# Side-chain swaps in a minibinder for a BMT5-like protein

The target is the 25S rRNA (uridine-N(3))-methyltransferase BMT5-like domain-containing protein from Fungi incertae sedis.

Target sequence, possibly a single domain: MSKLPPPPYNDQDTILLVGEANFSFAKSLALEILNRGDTMTATTLDSFSTMTEKYTEAQENVKELEEAGATVLFEVDATKLDKIKSFKGKRFSKIIFNFPHAGASIKDQHRNIISNQKLIRSFFESAAPFLTDTDQGDKKAGEIHVTLKSGQPYDMWNIKRLATGTGLLGVKTSFPFRPEQYSGYEHRRTIGYKEGVSQGGNAEIKNKNPKTFVFVKKMVKEADVAKEQESANIKKRKRAGEDLSDDDE

Starting binder sequence: MIDELVRLLLNGNFLELYRRIGGSEEALERIKERMREMGVSESEVRSIAWRYRRVKREMEARAR

Structure prediction before any mutation:
Amino acid sequence: MSKLPPPPYNDQDTILLVGEANFSFAKSLALEILNRGDTMTATTLDSFSTMTEKYTEAQENVKELEEAGATVLFEVDATKLDKIKSFKGKRFSKIIFNFPHAGASIKDQHRNIISNQKLIRSFFESAAPFLTDTDQGDKKAGEIHVTLKSGQPYDMWNIKRLATGTGLLGVKTSFPFRPEQYSGYEHRRTIGYKEGVSQGGNAEIKNKNPKTFVFVKKMVKEADVAKEQESANIKKRKRAGEDLSDDDE
Amino acid sequence: MIDELVRLLLNGNFLELYRRIGGSEEALERIKERMREMGVSESEVRSIAWRYRRVKREMEARAR
Repeated sequence: MSKLPPPPYNDQDTILLVGEANFSFAKSLALEILNRGDTMTATTLDSFSTMTEKYTEAQENVKELEEAGATVLFEVDATKLDKIKSFKGKRFSKIIFNFPHAGASIKDQHRNIISNQKLIRSFFESAAPFLTDTDQGDKKAGEIHVTLKSGQPYDMWNIKRLATGTGLLGVKTSFPFRPEQYSGYEHRRTIGYKEGVSQGGNAEIKNKNPKTFVFVKKMVKEADVAKEQESANIKKRKRAGEDLSDDDE
Repeated sequence: MIDELVRLLLNGNFLELYRRIGGSEEALERIKERMREMGVSESEVRSIAWRYRRVKREMEARAR
């Protein structure tokens, strides 16, 4: 059996995490893989008080993250990152959204799929401007990483099409998500989890063959310029009444 | 004096810093305070001191 590649995160990354529950993924990544916290911003939609009510371990995880130098933010809506004043002027080489879910208790499967597609599309639109970009002088191109369970209904979310449909992102690659690569990671639902009642832990996601999808910023401006030039050339030929000889050299 | 110790920490020369201050946590706190006075962000101060402490713990474990 061949050796699995390590997670694609290192101490040169500037990392934004959105949608954390108990911050155990953030803690594992910062403390065990990056060996630094100062390049990490870890966030959740929950308030601090809601998080501590839901997850008994979360407060200690946040404390350990902050001791390692990480920034931890609460009440961060992943679909409205431009509303966060402290993000002004910041760019991230990795923006990570593990196991997104819209949180509505929608029993109709079709409406549930549409609700989650809306979340993910809005997240892509929100996050794309915050990616590092070598055309703007950054050292490397930023990536958006989204981890989903495989199978129904997640395959029906069609995440690759959601990303390309924004016109802002292209698909780079995908890879299996291996929870065992993240020492100390303890998966928790962000919705409906109750301590002592809800079933939790990594067993819940391991049997669902989770996969991380990787997206990068699209070179939209070059494509737009080429289309504008082609359109102008066509109009020029029509007005000249035409000599269709090619002088694009 | 203290500025030289700050340079060791900022450059990641944790082993040499450990040798110079003998593992003293009091000395480390003085170094951290000097870094703050020089305008180093609290996030960066925390992170580099945290990394130094991991090296200190390894050195002390090997000394047994």

Every structure here, and every verdict on whether a swap strengthens, weakens or maintains binding, is computed rather than measured.

## R46K

What happens when Arg46, on the binder's fourth helix, becomes lysine?

Computed binding goes up, and this candidate becomes the running best. Arg46 only grazes the target stretch from Glu66 to Gly69, whereas Lys46 rests against Gly69. Both side chains are positive, so the difference probably lies in shape: lysine's small tip may be easier to accommodate than arginine's broad guanidinium group.

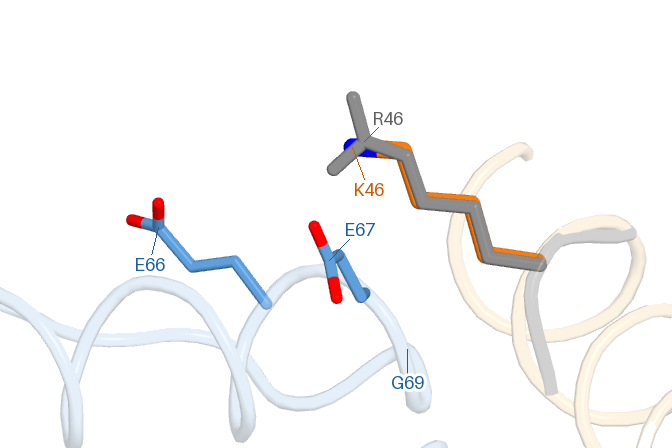
R46K is shown with the old side chain in gray, the new one in orange, and target Glu66, Glu67 and Gly69 in blue. In every panel, a dashed line is a polar contact in that particular model; the text counts only contacts that most of the models share.

## S43N

How does asparagine fare in place of binder Ser43, a turn earlier on the same helix?

The swap is expected to help, and it joins R46K in the running best. Ser43 lies against target Asp38 and hydrogen-bonds to the backbone of Gly69. Asn43 keeps both contacts, adds packing against Gly69 and forms a hydrogen bond to target Thr71. The longer amide side chain appears to reach a polar partner that serine cannot.

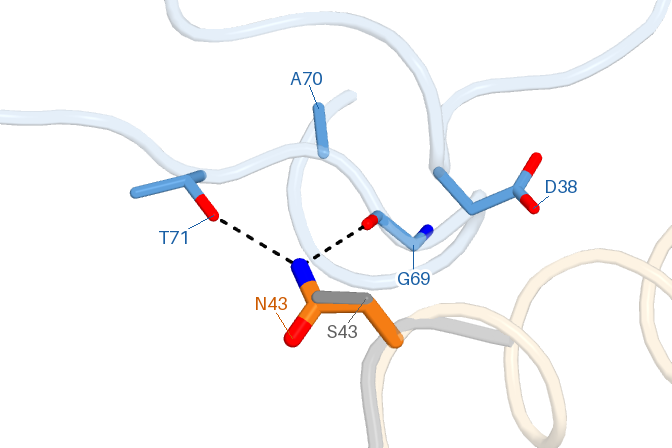
S43N is shown beside target Asp38, Gly69, Ala70 and Thr71.

## N43I

What follows from putting isoleucine at binder position 43?

This candidate underperforms badly in silico, so Asn43 stays. Asparagine hydrogen-bonds to target Thr71 and the Gly69 backbone, while the isoleucine version cannot be placed reliably on the target. A branched hydrocarbon side chain can form neither bond, which plausibly explains the loss.

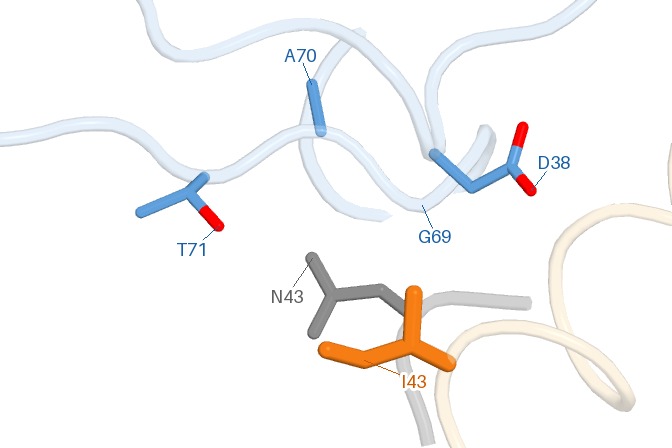
N43I appears with target Asp38, Gly69, Ala70 and Thr71.

## R54E

What does reversing the charge of binder Arg54, farther along the fourth helix, do?

The calculation strongly disfavors glutamate, and the running best stands. Arg54 makes a salt bridge with target Glu32 and hydrogen-bonds to Asn35 and the Leu31 backbone. No trustworthy complex emerges with Glu54, which would presumably repel Glu32 and has no side-chain donors to replace arginine's.

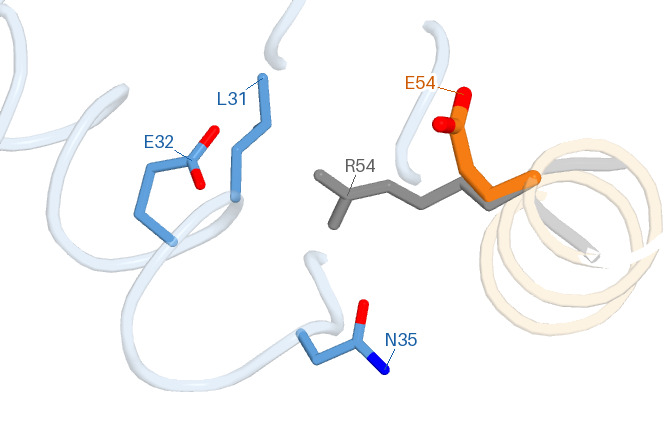
R54E is laid onto the earlier design's pose, near target Leu31, Glu32 and Asn35.

## N43G

How does the binder respond when Asn43 becomes glycine?

Computed binding goes down sharply, and the swap is dropped. Gly43 merely brushes target Asp38 and Gly69, without asparagine's packing or its hydrogen bonds to Gly69 and Thr71. Glycine's flexibility may also make the helix less stable.

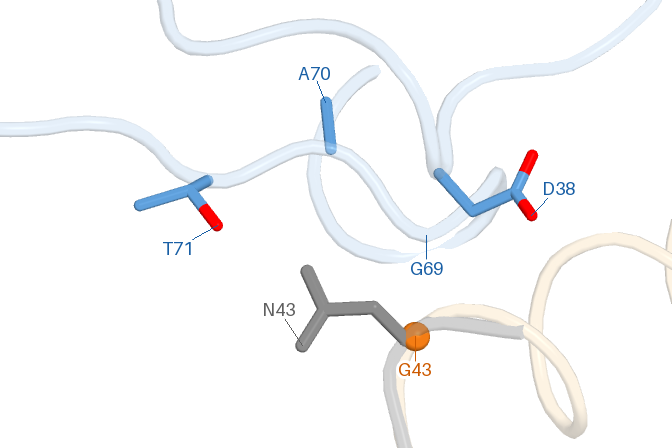
N43G is drawn with target Asp38, Gly69, Ala70 and Thr71.

## N43Y

How does tyrosine compare with the binder's Asn43?

It is expected to hurt a great deal, so asparagine remains. The fit against target Asp38, Gly69 and Thr71 gives way to an uncertain binding arrangement. Tyrosine can hydrogen-bond, but its hydroxyl sits at the far end of a bulky ring and probably overshoots asparagine's partners.

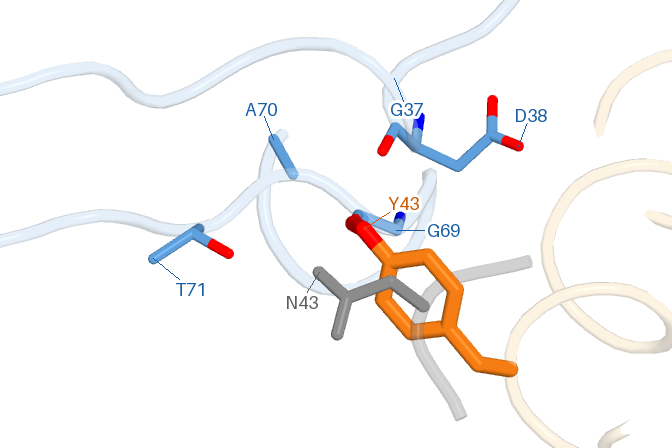
N43Y is shown among target Gly37, Asp38, Gly69, Ala70 and Thr71.

## K46A

What is the effect of shortening binder Lys46 to alanine?

Computed binding is about unchanged, and the running best keeps lysine. Lys46 leans on target Gly69, while Ala46 makes only glancing contact with Glu66, Glu67 and Gly69. Lysine's packing and charge therefore seem dispensable, and the earlier gain from R46K may owe more to removing arginine.

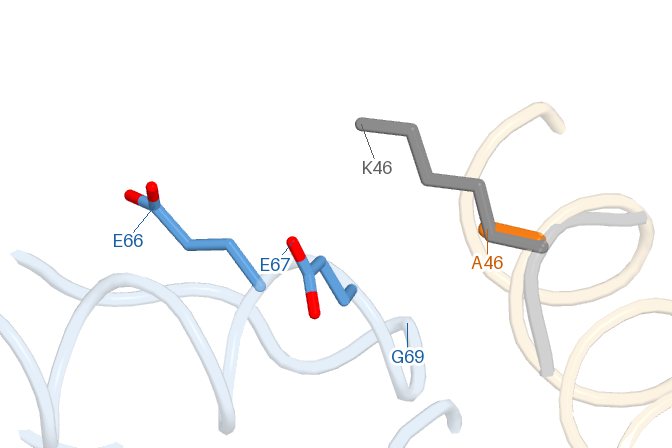
K46A appears next to target Glu66, Glu67 and Gly69.

## R54M

What happens with methionine in place of binder Arg54?

The candidate underperforms by a wide margin in silico and is set aside. Arginine's bonds to target Leu31, Glu32 and Asn35 disappear, and Met54 finds no consistent partner. Together with R54E, this suggests that the position needs positive charge and hydrogen-bond donors as well as length.

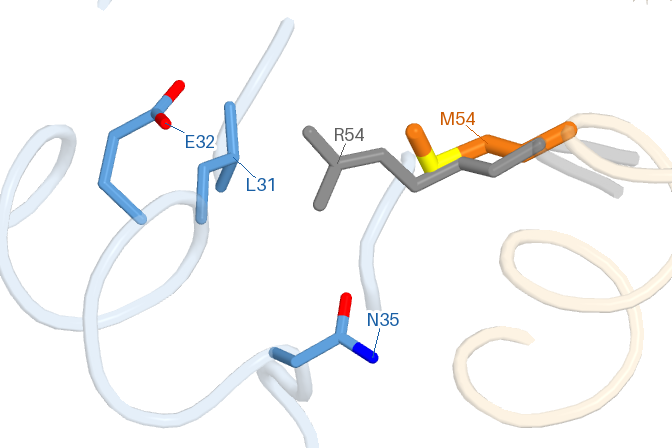
R54M is drawn with target Leu31, Glu32 and Asn35.

## R51D

How does the design fare when binder Arg51, also on the fourth helix, becomes aspartate?

Computed binding falls steeply, so Arg51 is retained. The arginine lies against target Asn35, close to the positive Arg36. An acid might seem a natural partner for Arg36, yet the Asp51 candidate has no dependable placement. Aspartate may be too short to preserve the packing, and it is also a poor helix former.

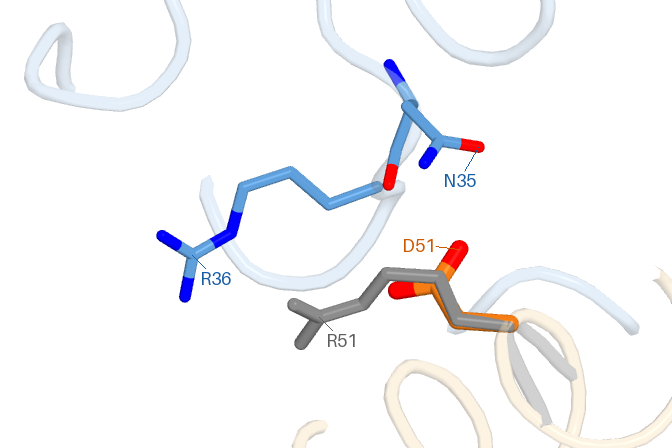
R51D is superimposed on the earlier design's pose, beside target Asn35 and Arg36.

## S47E

What comes of swapping Ser47, on the binder's fourth helix, for glutamate?

This swap is heavily disfavored by the calculation and is not kept. Ser47 nestles against target Asp38 and hydrogen-bonds to it and to the backbones of Gly37 and Ala68. With glutamate, the modelled complex is unreliable. The larger side chain likely crowds this spot while bringing negative charge up to Asp38.

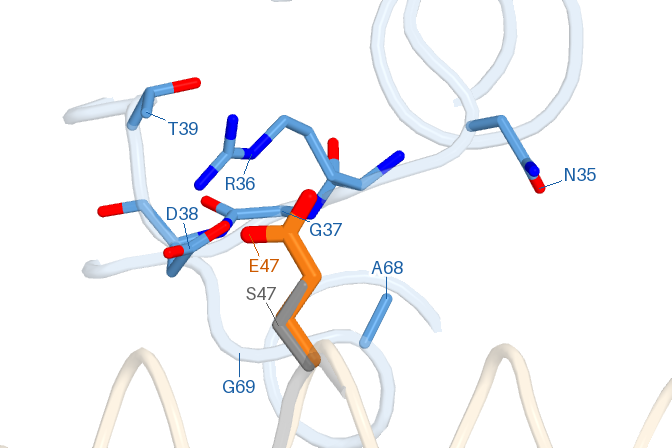
S47E is laid onto the earlier design's pose, with target residues including Gly37, Asp38 and Ala68.

## E44D

What does exchanging Glu44 for aspartate on the binder's fourth helix do?

It is expected to hurt considerably, leaving the running best as it is. Glu44 sits near the similarly charged target Asp38, and the Asp44 candidate yields no convincing bound structure. Aspartate keeps the negative charge and may weaken the helix, but the contacts do not explain so large a drop.

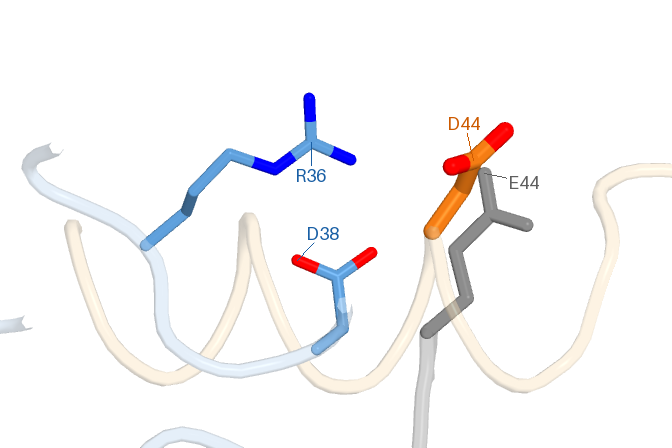
E44D is shown near target Arg36 and Asp38.

## N43D

How does aspartate perform in place of binder Asn43?

It falls far behind in silico, and Asn43 carries on. Asparagine touches target Asp38 and bonds to Thr71 and the Gly69 backbone, whereas aspartate leaves the binder's placement in doubt. The two are nearly the same shape, so the likely causes are the lost amide donor and the new negative charge beside Asp38.

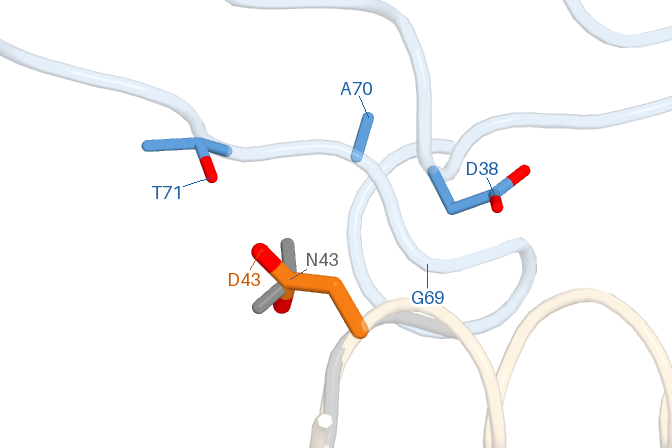
N43D is overlaid on the earlier design's pose, with target Asp38, Gly69, Ala70 and Thr71.

## S47W

What happens when binder Ser47 becomes tryptophan?

Computed binding goes down a long way, so serine stays. Trp47 does find contacts, lying against target Arg36 and Asp38 and hydrogen-bonding to the Asn35 backbone. However, serine's hydrogen bonds to Gly37, Asp38 and Ala68 are gone. The new contacts apparently cannot make up for the close fit of a small hydroxyl.

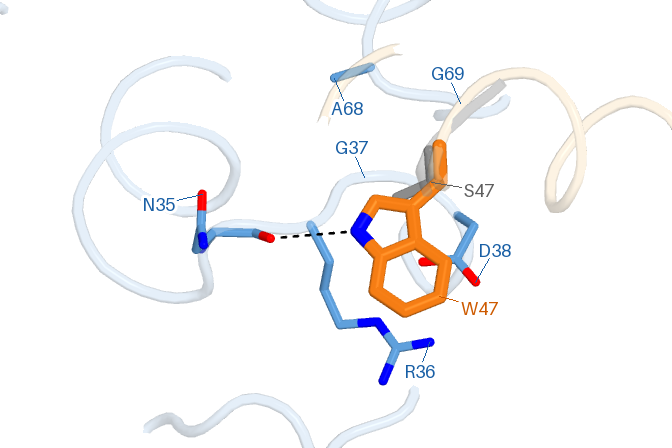
S47W appears among target Asn35, Arg36, Gly37, Asp38, Ala68 and Gly69.

## R51I

How does isoleucine compare with the binder's Arg51?

The calculation disfavors it, though less severely than aspartate, and the running best is unchanged. Ile51 removes the positive charge near target Arg36 but hardly reaches Asn35, against which arginine packs. Both swaps at this position suggest that arginine's reach is worth more than relief from the repulsion.

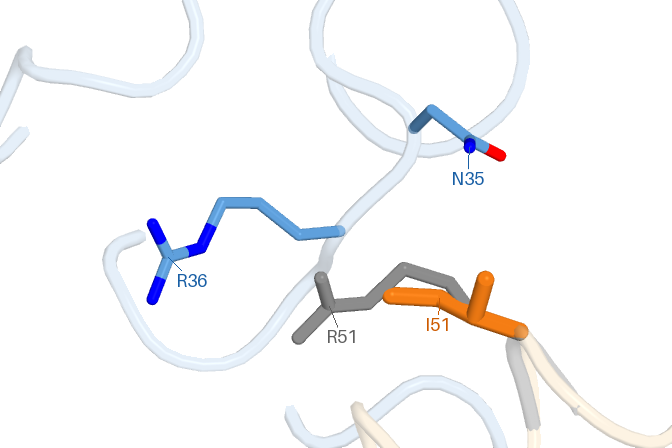
R51I is drawn beside target Asn35 and Arg36.

## S47R

What does arginine do at binder position 47?

It underperforms greatly in silico and is not carried forward. Serine's bonds to target Gly37, Asp38 and Ala68 are exchanged for a complex too uncertain to interpret. Arginine could in principle pair with Asp38, but acidic, aromatic and basic replacements all do poorly here, which points to size as the shared problem.

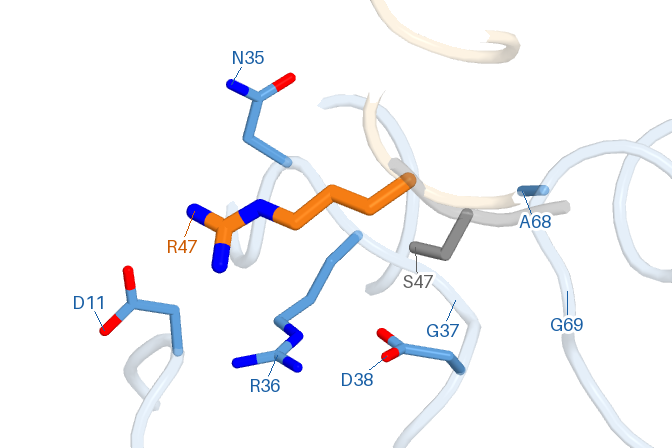
S47R is shown with target residues including Arg36, Gly37, Asp38 and Ala68.

## E44L

What follows when binder Glu44 becomes leucine?

The swap is favored by the calculation and enters the running best. Glu44 holds a negative charge near target Asp38, while the neutral Leu44 only skims that residue. Elsewhere, binder Asn43 loses its packing against target Gly69 but keeps its hydrogen bonds. With so little new contact, the gain probably comes from removing repulsion, perhaps aided by leucine's preference for helices. Both ideas fit the poor showing of aspartate here.

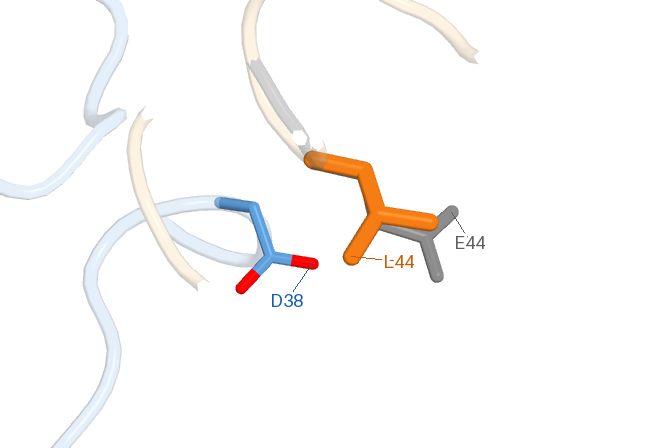
E44L appears next to target Asp38.

## W50N

How does asparagine fare in place of Trp50 on the binder's fourth helix?

Computed binding drops markedly, and Trp50 is kept. Its indole ring spreads across target Leu31, Asn35, Glu67 and Ala68, whereas the Asn50 candidate cannot be positioned with any certainty. A small polar side chain presumably cannot cover that surface or bridge the two target segments.

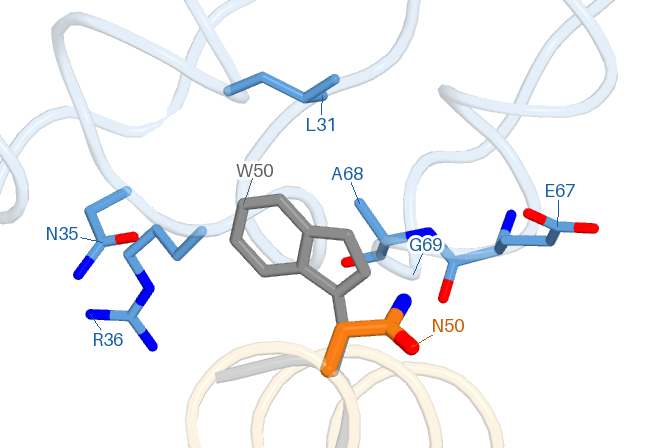
W50N is laid onto the earlier design's pose, with target residues including Leu31, Asn35, Glu67 and Ala68.

## S43N+E44L+R46K

The best design overall carries S43N+E44L+R46K. It far outperforms the starting binder in silico, and its interface is predicted with confidence.

Final binder sequence: MIDELVRLLLNGNFLELYRRIGGSEEALERIKERMREMGVSENLVKSIAWRYRRVKREMEARAR

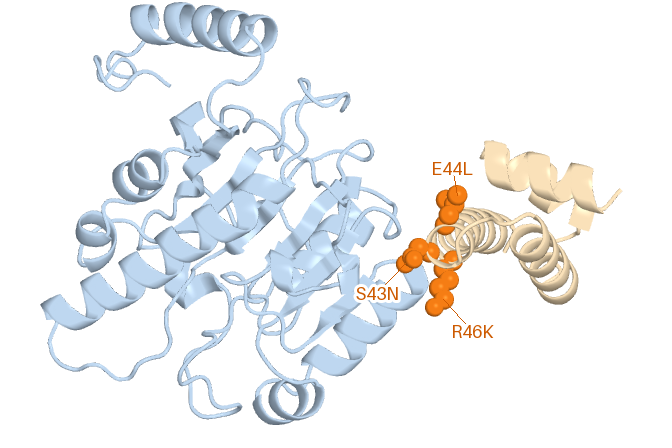
The whole final complex shows the target in pale blue and the binder in pale orange, with side chains that differ from the start as orange spheres.

## What this target wants from a binder

The predictions favor a helix that spans two target segments, Leu31 to Asp38 and Glu66 to Thr71, with binder positions 43, 47, 50, 51 and 54 carrying the interface. Position 43 does best with asparagine, a neutral amide that bonds to target Gly69 and Thr71. Position 47 calls for serine's small hydroxyl, and position 50 for tryptophan's broad ring. Arginine is preferred at 51, where it reaches target Asn35, and at 54, where it pairs with target Glu32 and donates hydrogen bonds.

Two binder positions make lighter contact. At 44, near target Asp38, the predictions favor uncharged leucine over either acid. At 46, lysine is preferred to arginine, and alanine does about as well as lysine.

The calculations argue against acids at binder positions 43, 44, 47, 51 and 54, against bulk at 47, and against glycine or large nonpolar and aromatic groups at 43. They also disfavor replacing Trp50 with a small polar residue, or trading Arg51 or Arg54 for a hydrophobic one.